# Minibinder replacements against an AbiEii/AbiGii toxin family protein

The target was a nucleotidyl transferase AbiEii/AbiGii toxin family protein from Schleiferilactobacillus harbinensis, possibly a single domain of it.

Target sequence: MQFRTFPQEQIIADKAVTLLQREEANTRAKDSYDLYALTTMEQKDWDWPSLRTAFAKTARKKGLPLPTLTELSDVLVRLKNSNALQSNWVRYQKEHEFARGIDYETVMGTIGDLLQRLINIGN

Starting binder: EEWDFELVEYDEFSEEEQELLLENFGVDPSDDDVDVGKARSESGRILLFSWSFVDGKSTLEYFEVQ

A model of the two together, with the target as the first chain:
């Protein structure tokens, strides 16, 4: 059985929705790494309309109301200040050498920019 | 043929599906770092899959359910 391309847009959409649903209760540091790495490595030419479409469809399927930009800003402050998420990230770095050069502030900053772009229609 | 991929939380799989995930991918209920899911084709074919992403490299493993 063959797949010509694995739909990484759907992976990004799924993990972004999960992060917004779970917020500080999200214990999967791997999701944060995947969101960071998929959006910063060689995939700089993402088709943002398609990614936004996948995100909106996934949010609808999972019952997540799309936040306003103000609501997103509040969520991002809580995520960035979460001791639990920060501790999970440090543990993930200890267990995974490929994550050790990427501090929590950088990961959350990248994720914040991603989520703003998924929510904000201007792109 | 197009496939609709969906990540699925481990606990949302049936017991039979969880056994297949263990048998084919080594995935069990204590593994919070695993990405697993289902893909469905237009003709009704179903795959269980495991996806990993390590150091910028993506790997997909899958098993078709009859």
């Amino acid at each position: 059985m063959q797949f010509r391309t694995f739909p990484q847009e759907q992976i990004i959409a799924d993990k972004a929705v999960t992060l917004l649903q779970r917020e500080e209760a999200n214990t999967r540091a791997k999701d944060s790494y995947d969101l960071y790495a998929l959006t910063t490595m060689e995939q700089k030419d993402w088709d943002w309309p398609s990614l936004r479409t996948a995100f909106a469809k996934t949010a609808r399927k999972k019952g997540l109301p799309l936040p306003t930009l103000t609501e997103l800003s509040d969520v991002l402050v809580r995520l960035k200040n979460s001791n639990a998420l920060q501790s999970n990230w440090v543990r993930y770095q200890k267990e995974h050498e490929f994550a050790r050069g990427i501090d929590y502030e950088t990961v959350m900053g990248t994720i914040g920019d991603l989520l703003q772009r998924l929510i904000n229609i201007g792109n | 043929e197009e496939w609709d991929f969906e990540l699925v939380e481990y606990d949302e799989f049936s017991e039979e599906e969880q056994e297949l995930l263990l048998e084919n991918f080594g995935v069990d209920p204590s593994d919070d770092d695993v990405d697993v899911g289902k893909a469905r084709s237009e003709s009704g074919r179903i795959l269980l899959f495991s996806w990993s992403f390590v150091d910028g490299k993506s790997t997909l493993e899958y098993f078709e359910v009859q």

All structures and binding effects described here were computed, and none was measured in an experiment.

## F53L+Y62S

Predicted binding improved after F53L+Y62S, and this mutant became the parent, the design on which further replacements were made. On binder strand 3, leucine kept the phenylalanine's contacts with the target's helical Y33, D34 and L38 but gave up A37. On strand 4, serine lost the tyrosine's hold on target M1 and F3. Elsewhere, binder F5 reached target Q10, and binder G56 gained a backbone hydrogen bond to target Y33. Smaller side chains may have let the binder settle differently, though neither replacement was tested alone.

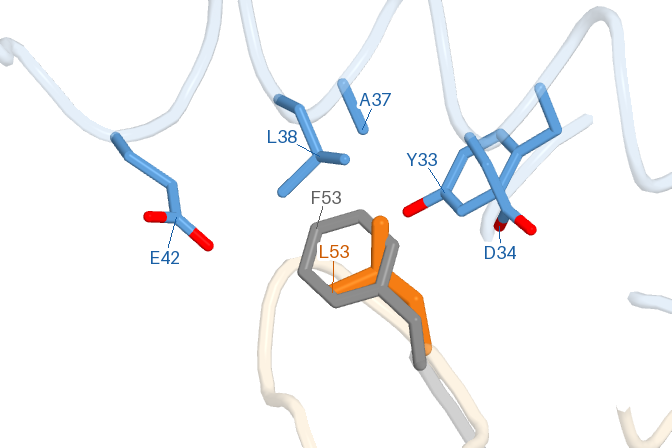
F53L beside target Y33, D34, A37 and L38, with the old side chain gray, the new one orange and target residues blue. Here and below, any dashes link polar atoms that lie close in one sampled model; the discussion ignores those that don't recur across predictions.

## D35N+L60R

With D35N+L60R, modelled affinity fell below the parent's, and the pair was dropped. Binder D35, on strand 2, had formed salt bridges with target K15, R28 and K30, whereas asparagine only hydrogen-bonded to target K15 and D34. On strand 4, binder L60 had no stable contact in this parent, while arginine reached target Q2 and F6 and paired with E42. Losing the charge that faced the basic cluster plausibly outweighed those gains, but the arginine could also have contributed.

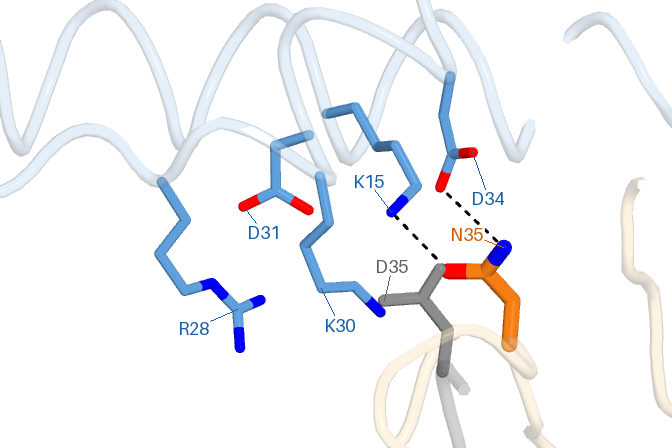
D35N among target K15, R28, K30, D31 and D34.

## L53A

Put simply, L53A was predicted to make the binder stick less tightly, so leucine stayed. Alanine only grazed target Y33 and D34 and no longer reached L38, while binder D55 lost contact with target F98. A methyl group was probably too small to cover this helical patch.

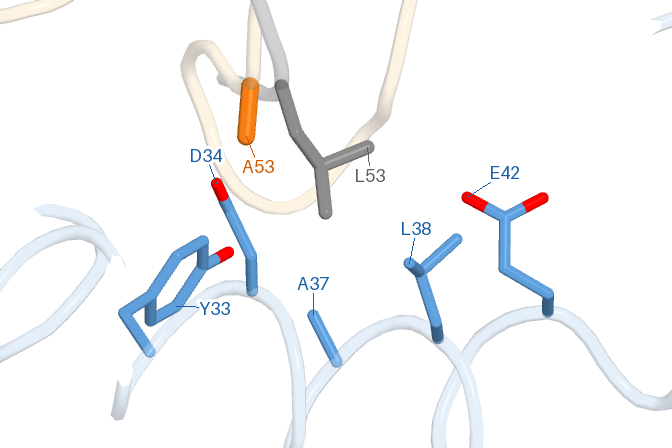
L53A facing target Y33, D34, A37 and L38.

## D32L+L53K

Computed binding deteriorated after D32L+L53K, and neither was kept. Binder loop position 32 made only glancing contact before and after. Lysine at 53 formed a salt bridge with target D34 and touched Y33 and F98, but left L38, and binder V54 and D55 both came off target F98. The new ion pair may have been a poor trade for leucine's nonpolar contact, although its effect was not separated from that of D32L.

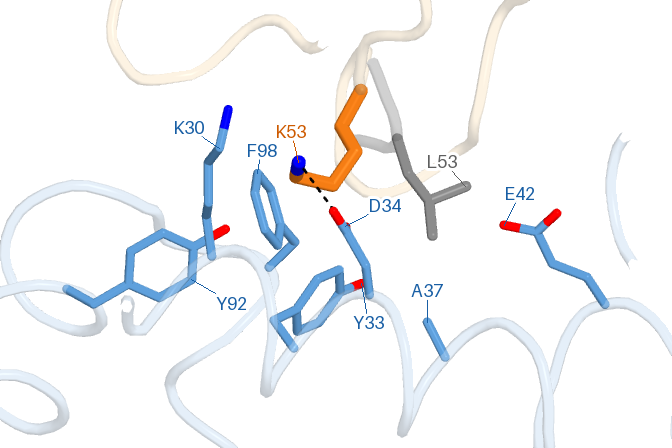
L53K with target K30, Y33, D34 and F98 among the surrounding residues.

## E9L

Relative to the parent, E9L lowered the predicted affinity and was set aside. The glutamate, in a binder loop, had only brushed target R22, and leucine found no lasting partner. Such sparse contacts explained little, though a longer-range attraction to the arginine may have been lost.

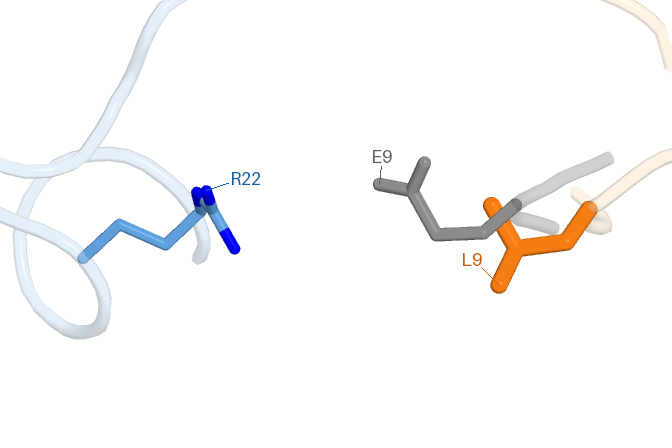
E9L near target R22.

## L60Q

L60Q made the binder hold the target more tightly in the model, giving a new parent. Where leucine on strand 4 had been disengaged, glutamine lay against the target's loop residues T5 and F6 and hydrogen-bonded to the F6 backbone. Binder W3 gained target R4, binder L7 gained target F6, and binder F5 traded target Q10 for T5. An amide suits an exposed loop backbone, and it probably helped seat this segment against the binder's strands.

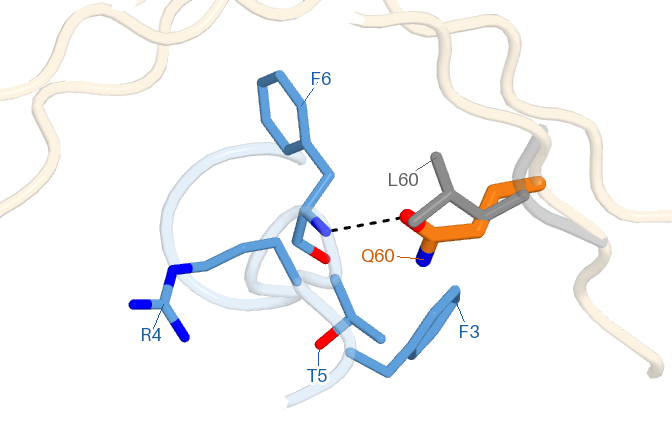
L60Q alongside target F3, R4, T5 and F6.

## L7P

Predicted binding deteriorated sharply after L7P, which was rejected. On strand 1, binder L7 had nestled against target F6, I11, D14 and K15, with a backbone hydrogen bond to D14. Proline touched only target K62, and binder W51 also lost target D34 and L38. Proline lacks a backbone NH and fits poorly in strands, so it likely disturbed the interface beyond its own site. New backbone hydrogen bonds from binder D32 and V34 to target R28 evidently did not compensate.

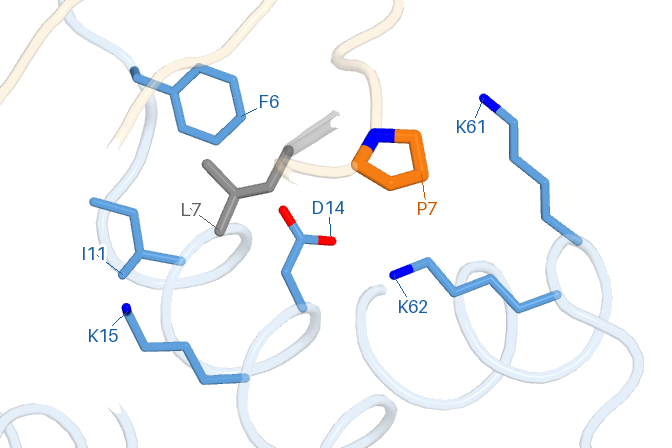
L7P with target F6, I11, D14, K15, K61 and K62.

## F5Y+V54E

With F5Y+V54E, computed affinity rose above the parent's, and both replacements were carried forward. On binder strand 1, tyrosine stayed against target F6 and P7 but no longer met T5. On strand 3, glutamate rested on target F98 as valine had. Both replacements added polarity, which might suit partly exposed positions, but the contacts did not explain the gain or show which was responsible.

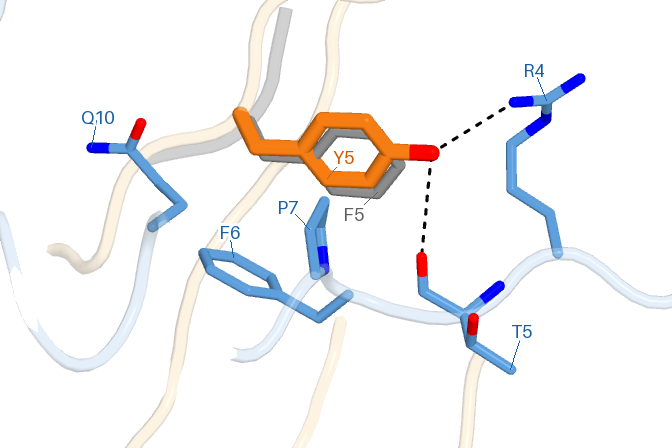
F5Y next to target R4, T5, F6, P7 and Q10.

## Y5L+L53N

In short, Y5L+L53N was predicted to loosen the binder's grip greatly, and the parent stood. Leucine at binder position 5 still met target F6 and P7. Asparagine at 53, however, merely skimmed the surface around target Y33, D34 and L38. Binder F49 lost target T5, while binder S58 gained hydrogen bonds to target Q8 and E42. Given the L53A result, lost nonpolar contact at 53 was a likely cause, though removing the ring at 5 may have added to it.

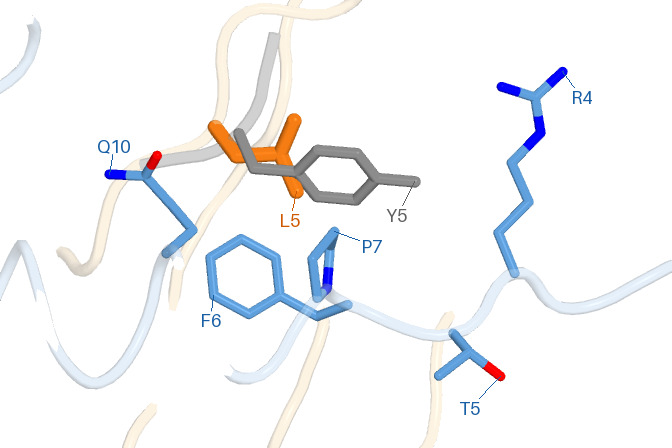
Y5L beside target R4, T5, F6, P7 and Q10.

## D32P

Modelled binding remained comparable after D32P, which was not adopted. This binder loop position lost its backbone hydrogen bond to target R28, leaving proline in faint contact with target K30. Binder L7 also slipped off target I11. Neither lost contact appeared essential.

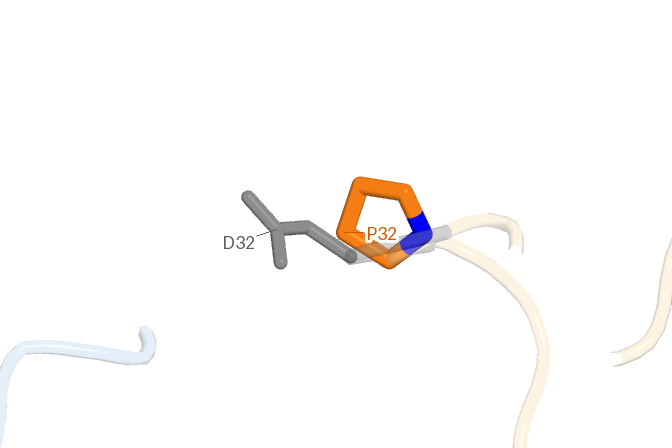
D32P, with no target residue close enough to be drawn.

## E2H

Compared with the parent, E2H neither raised nor lowered the expected affinity, and glutamate was retained. Neither side chain engaged the target consistently from the binder's N-terminal loop, which probably explained why removing the charge mattered little.

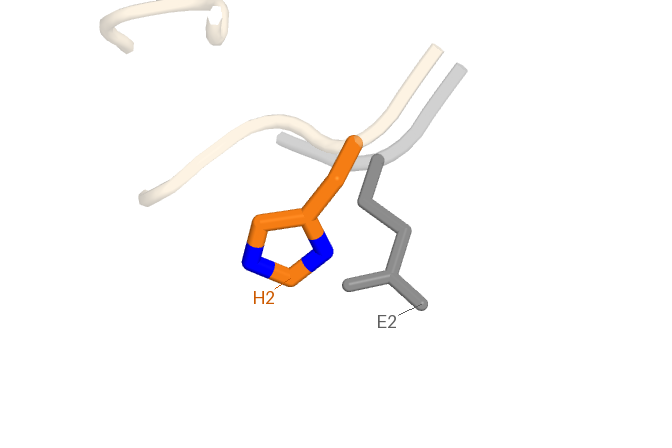
E2H, without any target residue in drawing range.

## L47A+S58I

L47A+S58I left the binder sticking about as before in the prediction, so the parent was unchanged. On binder strand 3, alanine kept only a trace of leucine's contact with target R4. On strand 4, isoleucine leaned on target Q8, which serine had hardly reached. Binder R45 also came near the like-charged target R4. The effects may have cancelled, or each may have been small.

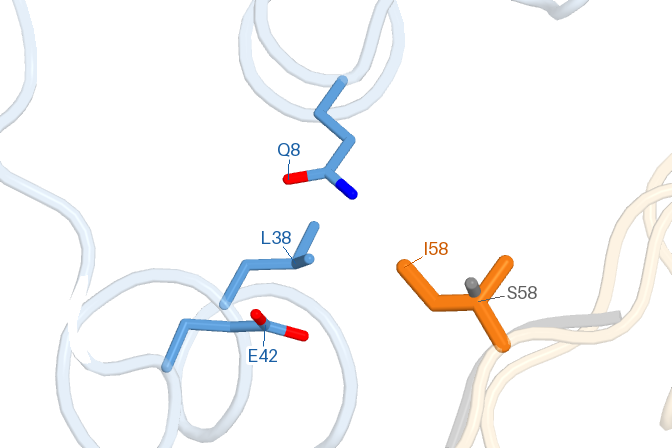
S58I near target Q8, L38 and E42.

## W3M+E54M

Predicted binding stayed similar after W3M+E54M, and the mutant was not taken forward. Methionine on binder strand 1 took over tryptophan's contact with target R4, and methionine on strand 3 took over glutamate's with target F98. Binder R45 again approached target R4. A long, flexible nonpolar chain seemed an adequate substitute at both sites, at least in combination.

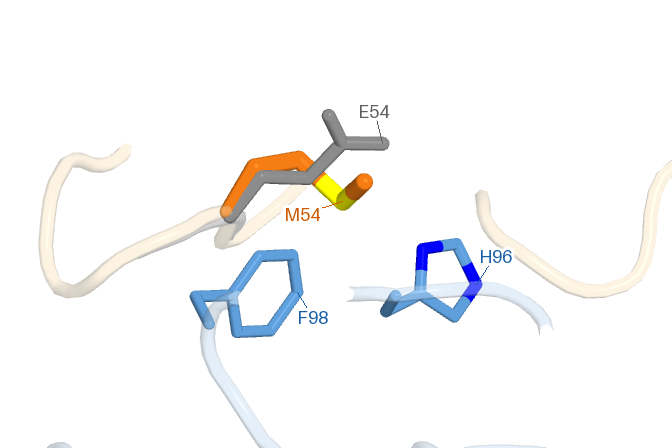
E54M beside target H96 and F98.

## W3E

Relative to the parent, W3E lowered the computed affinity by a wide margin and was discarded. Tryptophan had lain against target R4, whereas glutamate scarcely reached it and formed no salt bridge despite its opposite charge. Binder L7 lost target I11, but that had also happened without penalty in D32P. Since methionine had been tolerated, binder position 3 probably needed nonpolar bulk more than a complementary charge.

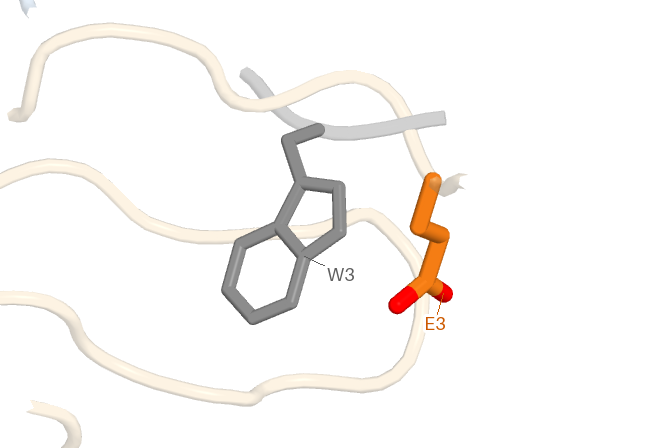
W3E, with the old binder laid onto the new pose and no target residue near enough to be drawn.

## F49W+W51N

Put plainly, F49W+W51N was expected to make the binder stick far less tightly, and neither was kept. Both positions lay on binder strand 3. Tryptophan at 49 kept target F6 and gained I11 but lost R4 and T5. Asparagine at 51 abandoned target I11, D34 and L38 for a slight touch on K30. Binder L53 also left target D34 and L38 and picked up F98. Removing the large ring at 51 may have unseated this region, although the added bulk at 49 could have shared the blame.

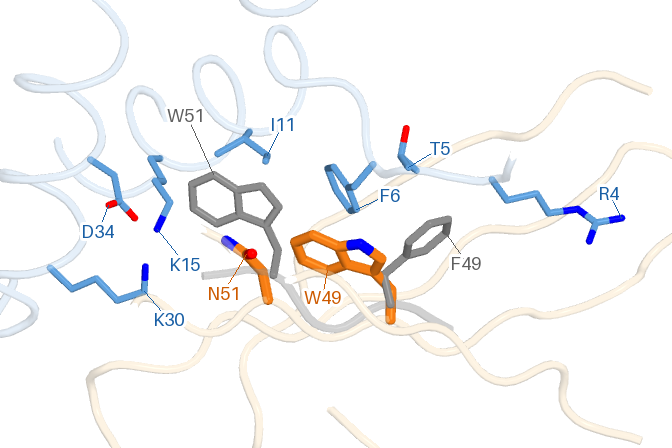
F49W+W51N amid target R4, T5, F6, I11, K30 and D34.

## Y5W+W51Y

Modelled binding deteriorated severely after Y5W+W51Y, and the parent was retained. Tryptophan at binder position 5 added target R4 and T5 to the existing F6 and P7 contacts. Tyrosine at 51 kept target I11 but lost D34 and L38, and binder R45 drew near the like-charged target R4. As in the previous mutant, the reach of W51's indole seemed important, although position 51 was never changed alone.

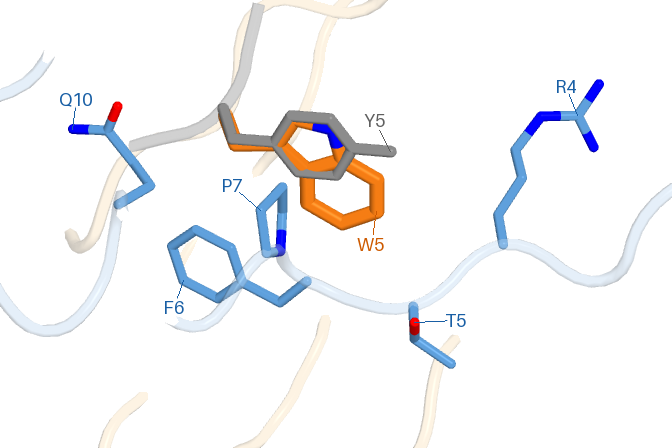
Y5W against target R4, T5, F6, P7 and Q10.

## The resulting design: F5Y+F53L+V54E+L60Q+Y62S

The best design combined F53L+Y62S, L60Q and F5Y+V54E. Its predicted binding was far better than the starting binder's, and its interface was modelled with confidence.

Final binder: EEWDYELVEYDEFSEEEQELLLENFGVDPSDDDVDVGKARSESGRILLFSWSLEDGKSTQESFEVQ

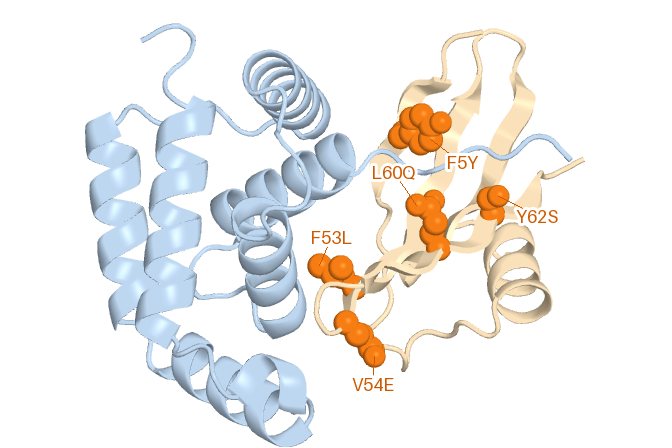
The whole final complex, with the target pale blue, the binder pale orange and side chains that differ from the start as orange spheres.

## What the predictions favored

The predictions favored nonpolar side chains on the binder's strands facing the target's helices. Binder L7 covered target I11, D14 and K15, binder W51 spanned target I11, D34 and L38, and binder L53 met target Y33, D34 and L38. Along the target's loop from R4 to P7, they favored nonpolar bulk at binder position 3 and a glutamine at 60 that hydrogen-bonded to the target backbone. Aromatic binder residues Y5 and F49 also lined this loop, though their separate contributions were not established.

Acidic binder residues were favored opposite the target's basic ones, notably binder D35 at target K15, R28 and K30, and binder E9 at target R22, a salt bridge in the final model. Binder positions 2 and 32 tolerated the single replacements tried, and 47, 54 and 58 tolerated changes made in pairs.

The predictions argued against proline at binder position 7, glutamate at 3, leucine at 9 and alanine at 53. On the weaker evidence of paired replacements, they also argued against polar or charged residues at 53, smaller side chains at 51 and loss of the charge at 35.